Minibinder design against bacterial 6-carboxy-5,6,7,8-tetrahydropterin synthase

A loop histidine, set between an aspartate and a serine, is the landmark of this site on bacterial 6-carboxy-5,6,7,8-tetrahydropterin synthase. Around it lie a tyrosine, a second loop and short stretches of strand. All structures and binding effects here are computed, not measured, and may be mistaken.

Target sequence: MFELMVETSFSAAHRLKVGNKKCENLHGHNWKVQLFLSANELNKAGIVLDFKEAKRRLKKVAEPLDHSYLNELPFFKKIGPTSENIAGYLYQKLKVLFAKNKKIKINKVTVWESEGSTASYFS

Starting binder, 91 residues: VNVELLSIEQKRKVVADGGLEVYFLDLTIRADDRKLAVAVHAAKQKDASWDDLEIIIVYFKDENGEEVPKSEIDDEVKDKVKEFVKEKLSQ

Predicted starting complex, target first:
Amino acid sequence: MFELMVETSFSAAHRLKVGNKKCENLHGHNWKVQLFLSANELNKAGIVLDFKEAKRRLKKVAEPLDHSYLNELPFFKKIGPTSENIAGYLYQKLKVLFAKNKKIKINKVTVWESEGSTASYFS
Amino acid sequence: VNVELLSIEQKRKVVADGGLEVYFLDLTIRADDRKLAVAVHAAKQKDASWDDLEIIIVYFKDENGEEVPKSEIDDEVKDKVKEFVKEKLSQ
Repeated sequence: MFELMVETSFSAAHRLKVGNKKCENLHGHNWKVQLFLSANELNKAGIVLDFKEAKRRLKKVAEPLDHSYLNELPFFKKIGPTSENIAGYLYQKLKVLFAKNKKIKINKVTVWESEGSTASYFS
Repeated sequence: VNVELLSIEQKRKVVADGGLEVYFLDLTIRADDRKLAVAVHAAKQKDASWDDLEIIIVYFKDENGEEVPKSEIDDEVKDKVKEFVKEKLSQ
């Protein structure tokens, strides 16, 4: 079994009510996003998928979040734009883009809110 | 520290529920001989003074695109960045 990782980032603002803090203040982050892919087989070129293609798809899925106020995006109005929910959103969008690659599995999507703080979504 | 604004661009403005205005800006500055890319998010209520603008510096990046920790950036540089943003938005 082979595993690939590609990453990108996006810069966005959000506001959260979490716990007992004043989470109503604006917070801005440069989220790093990591996509983990796996396959049991290599293609004719001896690779799972071209890294540039994998990164291009990851960037395409992340683009609507970049330079945005996440709270105003429809999918975050009900569930809030936490790092966990961002990871879940990105996973679902990537699942669509990889649907035709039947030999490739999306293992997880990991988002880094800051150095040392991550949230992941698994299948 | 001598801080020069090389470029500033408002990438987006979002008007949120309740009248909150959120701004997204990219800057390039020169701090002494060091060229830095800067990402900034800012917000104020529609009816609030520009003096109430909340400004968050999201990152600094060097010429190689590598993030420079904000703790390594002098407060004077950060203050100048915020000044450039306020001037840009209040025009």

The binder faces the site with four strands. Each variant adds mutations to the incumbent, the best binder so far, and is judged against it.

Variant 1 combines p.Lys11His and p.Arg12His in the first strand with p.Glu54Val in the fourth. Predicted binding is about the same. The binder's Arg12 hydrogen-bonds to the backbone of target His67, whereas His12 has no lasting contact. The binder's His11, however, adds a hydrogen bond to His67 where lysine only leans on it, so loss and gain may cancel. Val54 reaches target Cys23, and the starting design stays.

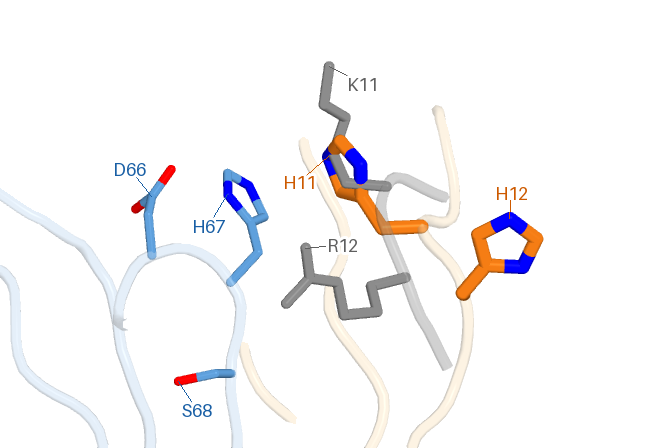
Mutations p.Arg12His and p.Lys11His beside target Asp66, His67 and Ser68, with old side chains gray, new ones orange and target residues blue. The close-ups each come from a single predicted structure, whose polar contacts are dashed; the description keeps to bonds found in a majority of the models.

Variant 2 carries p.Val14Lys and p.Asp17Tyr in the first strand and p.Val58Asn in the fourth. The modelled interaction gets much weaker. In the incumbent, Val14 rests on target Tyr69, the Asp17 backbone bonds to target Glu72, and Val58 covers target Gly28, His29 and Asn30. The variant cannot be placed reliably. Making both valines polar may spoil their packing, but no single mutation can be blamed.

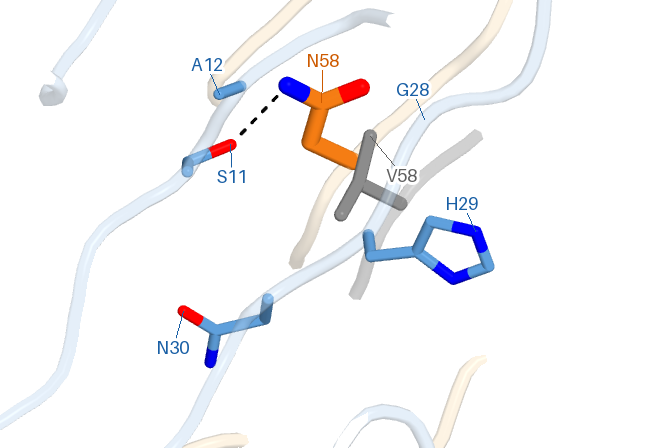
Mutation p.Val58Asn with target Gly28, His29 and Asn30.

Variant 3, with p.Arg12Lys and p.Ala16Asp in the first strand and p.Ile56Ala in the fourth, is predicted to weaken binding. Its position on the target is uncertain. The incumbent's Ala16 fits against target Tyr69 and Glu72, so an aspartate there could meet charge repulsion. Alanine also removes most of the side chain with which Ile56 touches target Leu26 and His27.

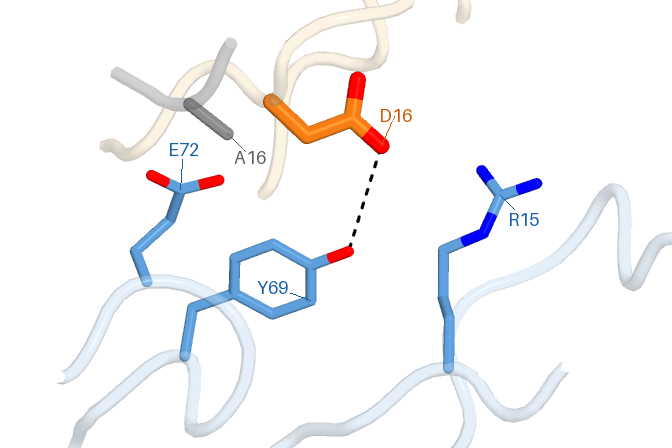
Mutation p.Ala16Asp near target Arg15, Tyr69 and Glu72.

Variant 4 brings p.Arg12Gln and p.Asp17Pro to the first strand and p.Val22Ala to the second. Predicted binding is far weaker, and no dependable complex emerges. Proline lacks the backbone NH that Asp17 can offer target Glu72, alanine shortens the side chain lying on target Tyr69, and glutamine removes the charge beside target His67. Any of these could contribute.

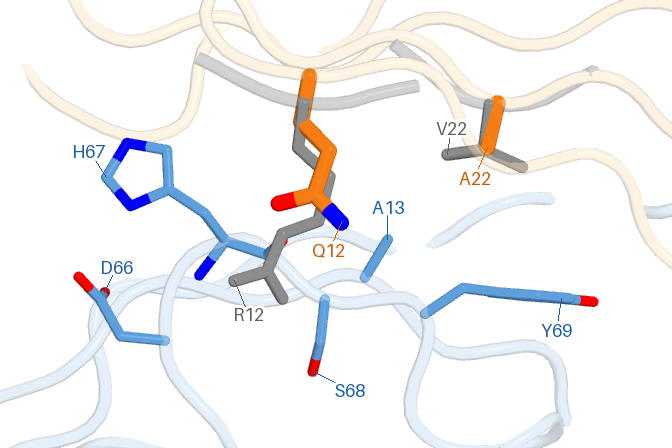
Mutations p.Arg12Gln and p.Val22Ala with target His67, Ser68 and Tyr69.

Variant 5 pairs p.Phe24Leu in the second strand with p.Ala39Leu and p.His41Tyr in the third. The modelled interaction gets much stronger. The binder's Phe24 spans target Ala13, His67, Ser68 and Tyr69, while Leu24 keeps only His67, which Leu39 now touches too. Tyr41 retains the histidine's contacts with target Ala12 and Ala13, but trades a hydrogen bond to Ser11 for one to the Ser68 backbone. The smaller leucine plausibly makes room for the tyrosine. Elsewhere, binder Glu54 gains a bond to the backbone of target Leu26, while the first strand loses some packing. All three mutations are carried forward.

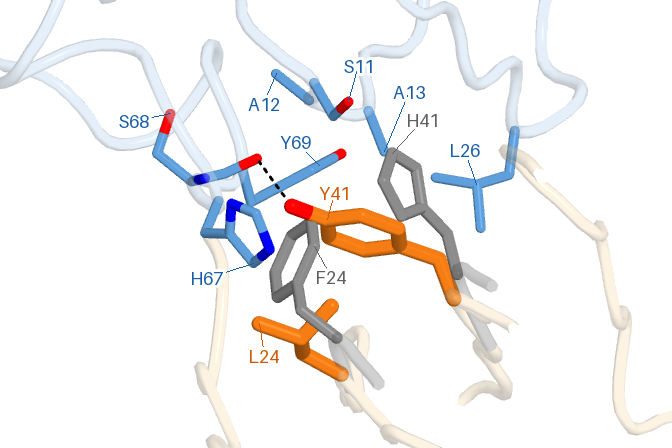
Mutations p.His41Tyr and p.Phe24Leu among target Ala12, Ala13, His67 and Ser68.

Variant 6 is the third-strand reversion p.Tyr41His, which is predicted to weaken binding greatly. The binder no longer settles convincingly on the target. Histidine is probably too short to bridge from target Ala12 and Ala13 to the Ser68 backbone. It is tolerated in the starting design, where Phe24 covers Ser68, so the result shows that tyrosine matters alongside the two new leucines.

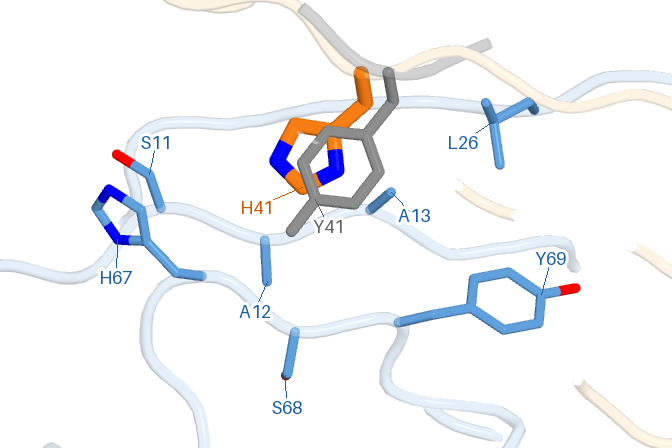
Mutation p.Tyr41His with target Ala12, Ala13 and Ser68.

Variant 7, p.Glu54Arg in the fourth strand, leaves the modelled interaction essentially unchanged. Glutamate lies against target Asn25 and Leu26. Arginine moves toward target Cys23 and Glu24, keeping a hydrogen bond to the Leu26 backbone and adding one to that of Cys23. Meanwhile, binder Asp17 loses its bond to target Glu72. This edge of the site seems to accept either charge, and Glu54 stays.

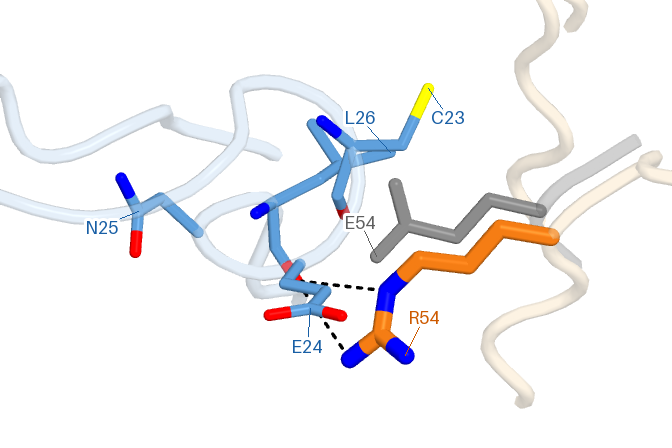
Mutation p.Glu54Arg along target Cys23, Glu24, Asn25 and Leu26.

Variant 8 joins p.Arg12Glu in the first strand, p.Leu24Phe in the second and p.Glu67Lys in a binder loop. Predicted binding weakens sharply, with no trustworthy placement. The charge reversals affect Arg12, which bonds to target His67, and the binder's Glu67, which bonds to target Asn30. The restored phenylalanine may also crowd the binder's Tyr41, though these effects cannot be separated.

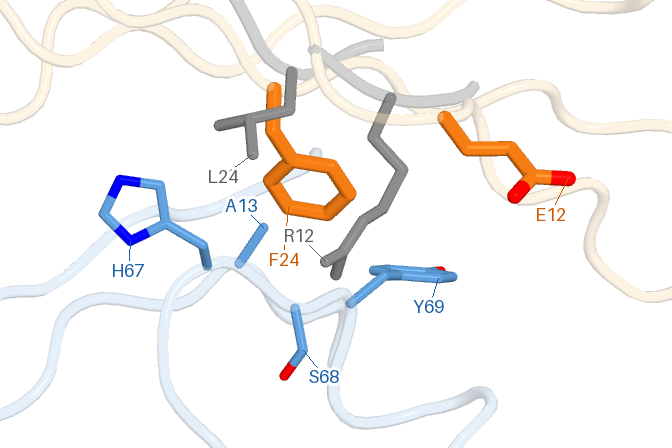
Mutations p.Leu24Phe and p.Arg12Glu near target Ala13, His67, Ser68 and Tyr69.

Variant 9 makes one second-strand mutation, p.Leu20Tyr, and the modelled interaction gets stronger. In the incumbent, leucine touches only target Arg15, whereas tyrosine reaches both Arg15 and Tyr69. A broad aromatic ring probably suits the flat arginine head and the neighbouring ring. The gain comes despite lost contacts between binder Asp17 and target Glu72, and between binder Ile56 and target His27. This variant becomes the incumbent.

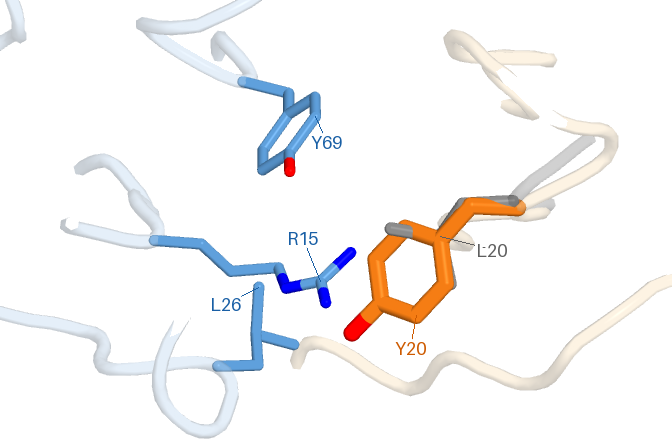
Mutation p.Leu20Tyr with target Arg15, Leu26 and Tyr69.

Variant 10 is p.Val15Asn in the first strand. Predicted binding holds steady. Both side chains merely graze target Glu72, so their polarity probably matters little to the interface. The binder's Ile56 regains target His27 without evident benefit, and the mutation is not kept.

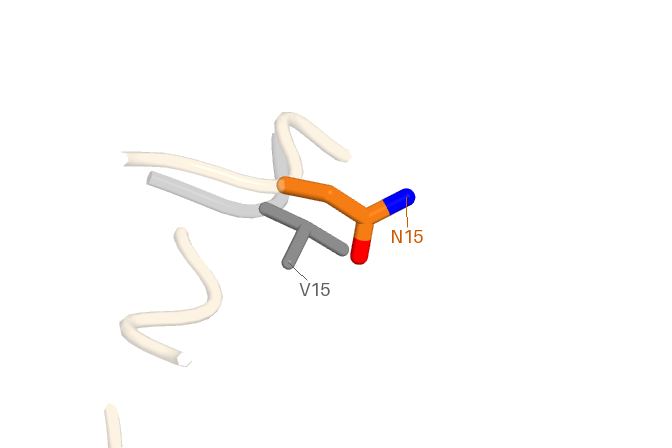
Mutation p.Val15Asn, with no target residue near enough to be drawn.

Variant 11, p.Ile56Trp in the fourth strand, is predicted to weaken binding. Isoleucine touches target Leu26, while tryptophan spreads over Leu26, His27 and Gly28 and hydrogen-bonds to the Gly28 backbone. The binder's Tyr59 loses target Ser11. These contacts do not explain the decline, although the bulky ring may keep the surfaces from closing together.

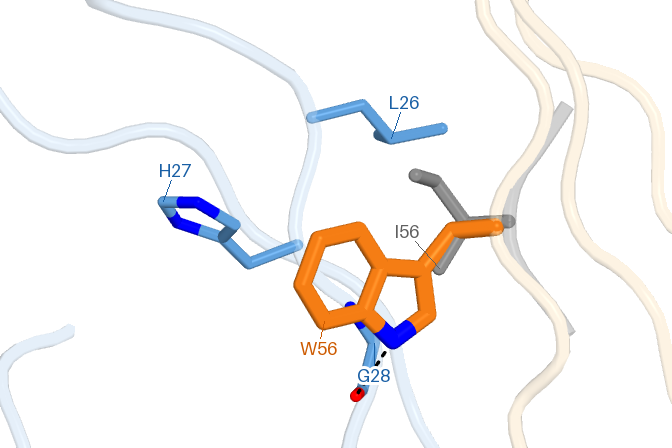
Mutation p.Ile56Trp against target Leu26, His27 and Gly28.

Variant 12 places p.Ile56Ser at the same position. The modelled interaction gets stronger. Serine gives up target Leu26, touches His27 and bonds to the Gly28 backbone, while the binder's Val22, Tyr41 and Ala43 all gain contact with Leu26. Tryptophan also bonds to Gly28 and also costs Tyr59 its contact with target Ser11, so the difference is probably size: a small side chain lets Leu26 nestle into the binder's sheet. The alanine in variant 3 comes with other mutations and is no clean test of this. Ser56 joins the incumbent.

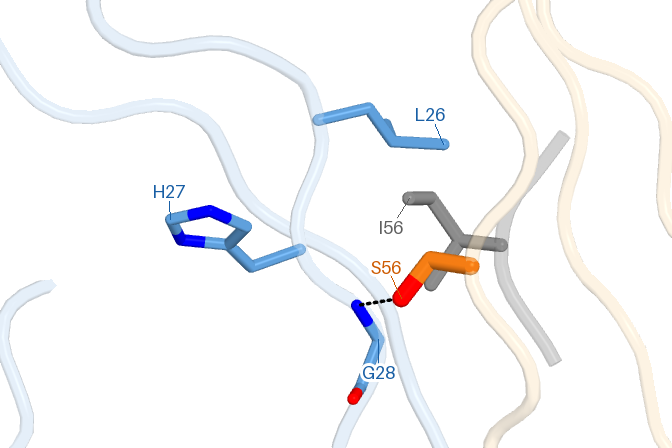
Mutation p.Ile56Ser beside target Leu26, His27 and Gly28.

Variant 13 introduces p.Val14Ile in the first strand, with no appreciable change in predicted binding. Valine touches target Tyr69 and Glu72. Isoleucine keeps only Tyr69, while binder Asp17 recovers its backbone bond to Glu72. Either branched hydrophobic residue appears adequate, and valine remains.

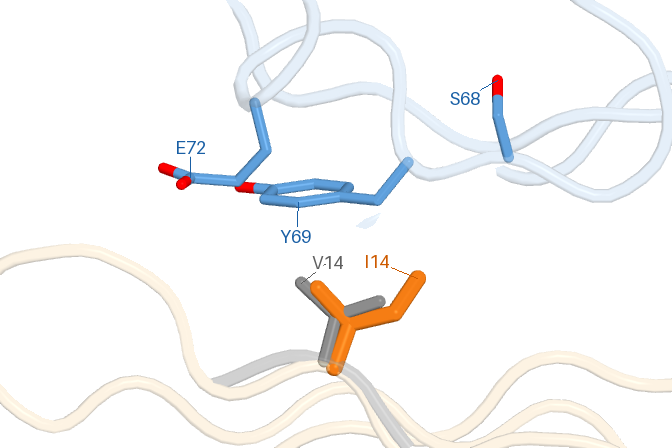
Mutation p.Val14Ile near target Ser68, Tyr69 and Glu72.

Variant 14 combines p.Arg12Ser, p.Ala42Tyr and p.Ile57Ser, in the first, third and fourth strands. The modelled interaction gets far weaker, and the binding mode is unresolved. Serine is probably too short to copy the arginine's bond to target His67. The binder's Ala42 and Ile57 only brush target Leu26 and Gly28, respectively, so replacing them may instead disturb the binder's own fold.

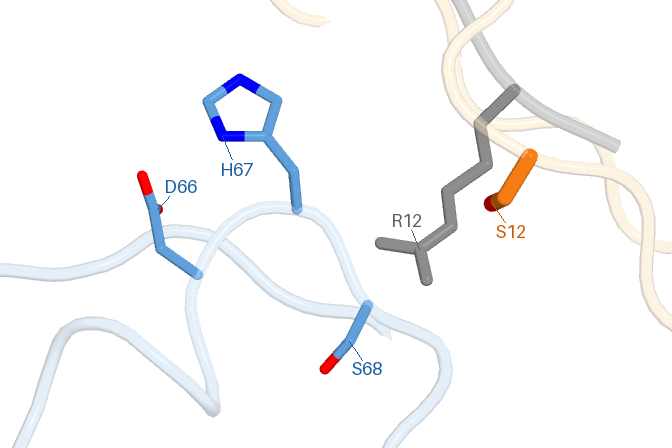
Mutation p.Arg12Ser with target Asp66, His67 and Ser68.

Variant 15 is p.Arg12Lys alone, in the first strand. Predicted binding is much as before. Lysine, also long and positive, preserves the hydrogen bond to the backbone of target His67. This suggests that the decline in variant 3 stems from its other mutations. The incumbent keeps arginine.

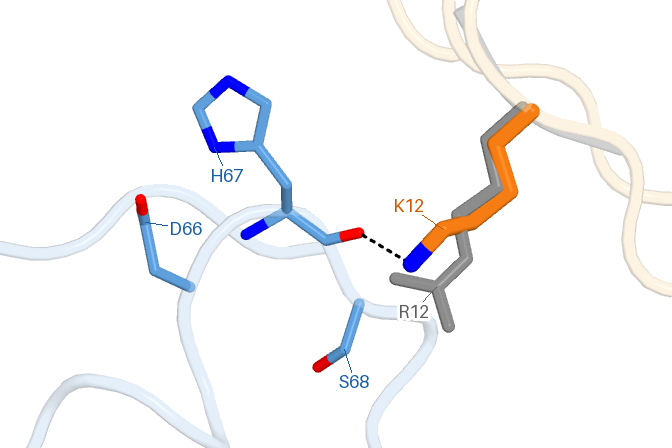
Mutation p.Arg12Lys next to target Asp66, His67 and Ser68.

Variant 16, with p.Leu39Phe and p.Tyr41Phe in the third strand and p.Glu54Leu in the fourth, is predicted to weaken binding severely. Phe39 presses on target Ser11 and His67, which leucine only skims. Phe41 keeps target Ala12, Ala13 and Ser68 but loses Leu26 and, lacking a hydroxyl, the bond to the Ser68 backbone. Leu54 exchanges target Asn25 and the Leu26 backbone bond for contact with Cys23. The binder's Tyr20 and Val22 also slip off target Tyr69 and Leu26, respectively. Lost hydrogen bonds are a plausible cause, but no mutation is isolated.

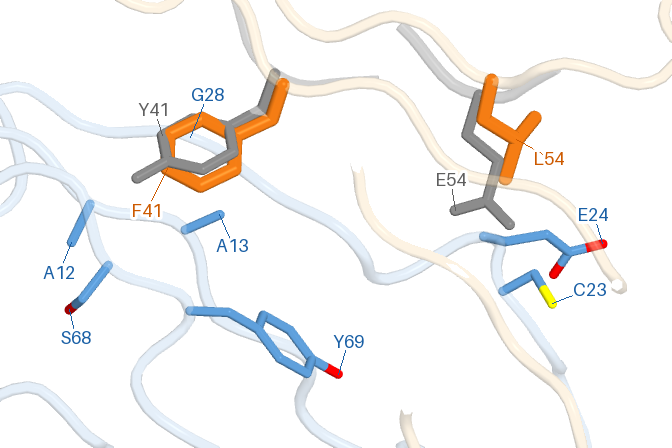
Mutations p.Tyr41Phe and p.Glu54Leu with target Ala12, Ala13, Cys23 and Ser68.

Variant 17 makes the first-strand mutation p.Arg12Glu on its own. Predicted binding gets weaker. Glutamate cannot donate a hydrogen bond to the backbone of target His67 and hardly reaches that residue. Nearby target Asp66 may also repel it. Variant 1 loses the same bond at no net cost, but has no acid here and gains a bond through binder His11.

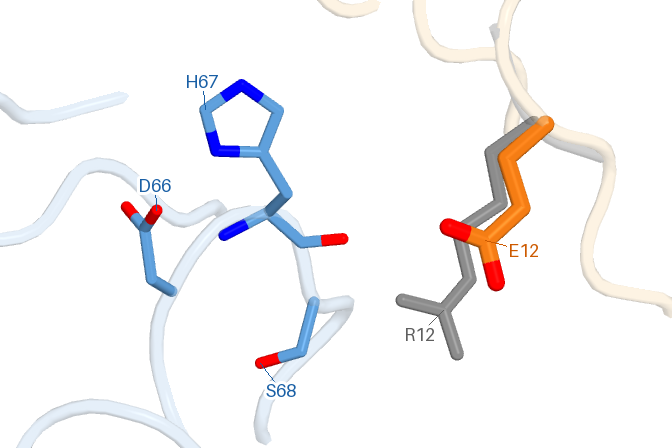
Mutation p.Arg12Glu near target Asp66, His67 and Ser68.

The best design overall is variant 12, which carries p.Leu20Tyr, p.Phe24Leu, p.Ala39Leu, p.His41Tyr and p.Ile56Ser. It is predicted to bind far more strongly than the start, with a confidently modelled interface.

Final sequence: VNVELLSIEQKRKVVADGGYEVYLLDLTIRADDRKLAVLVYAAKQKDASWDDLEISIVYFKDENGEEVPKSEIDDEVKDKVKEFVKEKLSQ

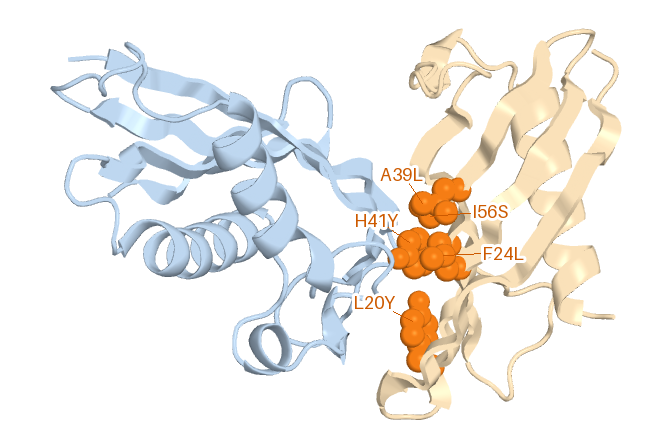
The whole final complex, with the target pale blue, the binder pale orange and side chains that differ from the start as orange spheres.

Against this target, the predictions favor a sheet whose side chains reach exposed target backbone. They prefer tyrosine at binder position 41, bonding to target Ser68, with leucines at 24 and 39 in support. Position 12 does well with arginine or lysine for target His67, and position 56 with a small serine that bonds to target Gly28 and leaves room for Leu26. Target Tyr69 is covered by tyrosine at binder position 20, which also meets Arg15, and by compact hydrophobic residues at 14, 16 and 22. The binder's Val58, Tyr59 and Glu67 hold target Asn30, while position 54 accepts glutamate or arginine and position 15 tolerates asparagine.

The predictions disfavor glutamate at binder position 12, tryptophan at 56, and histidine at 41 alongside the two leucines. Polar replacements at 14, 16 and 58, and phenylalanine at 41, are also suspect, though each appears only together with other mutations.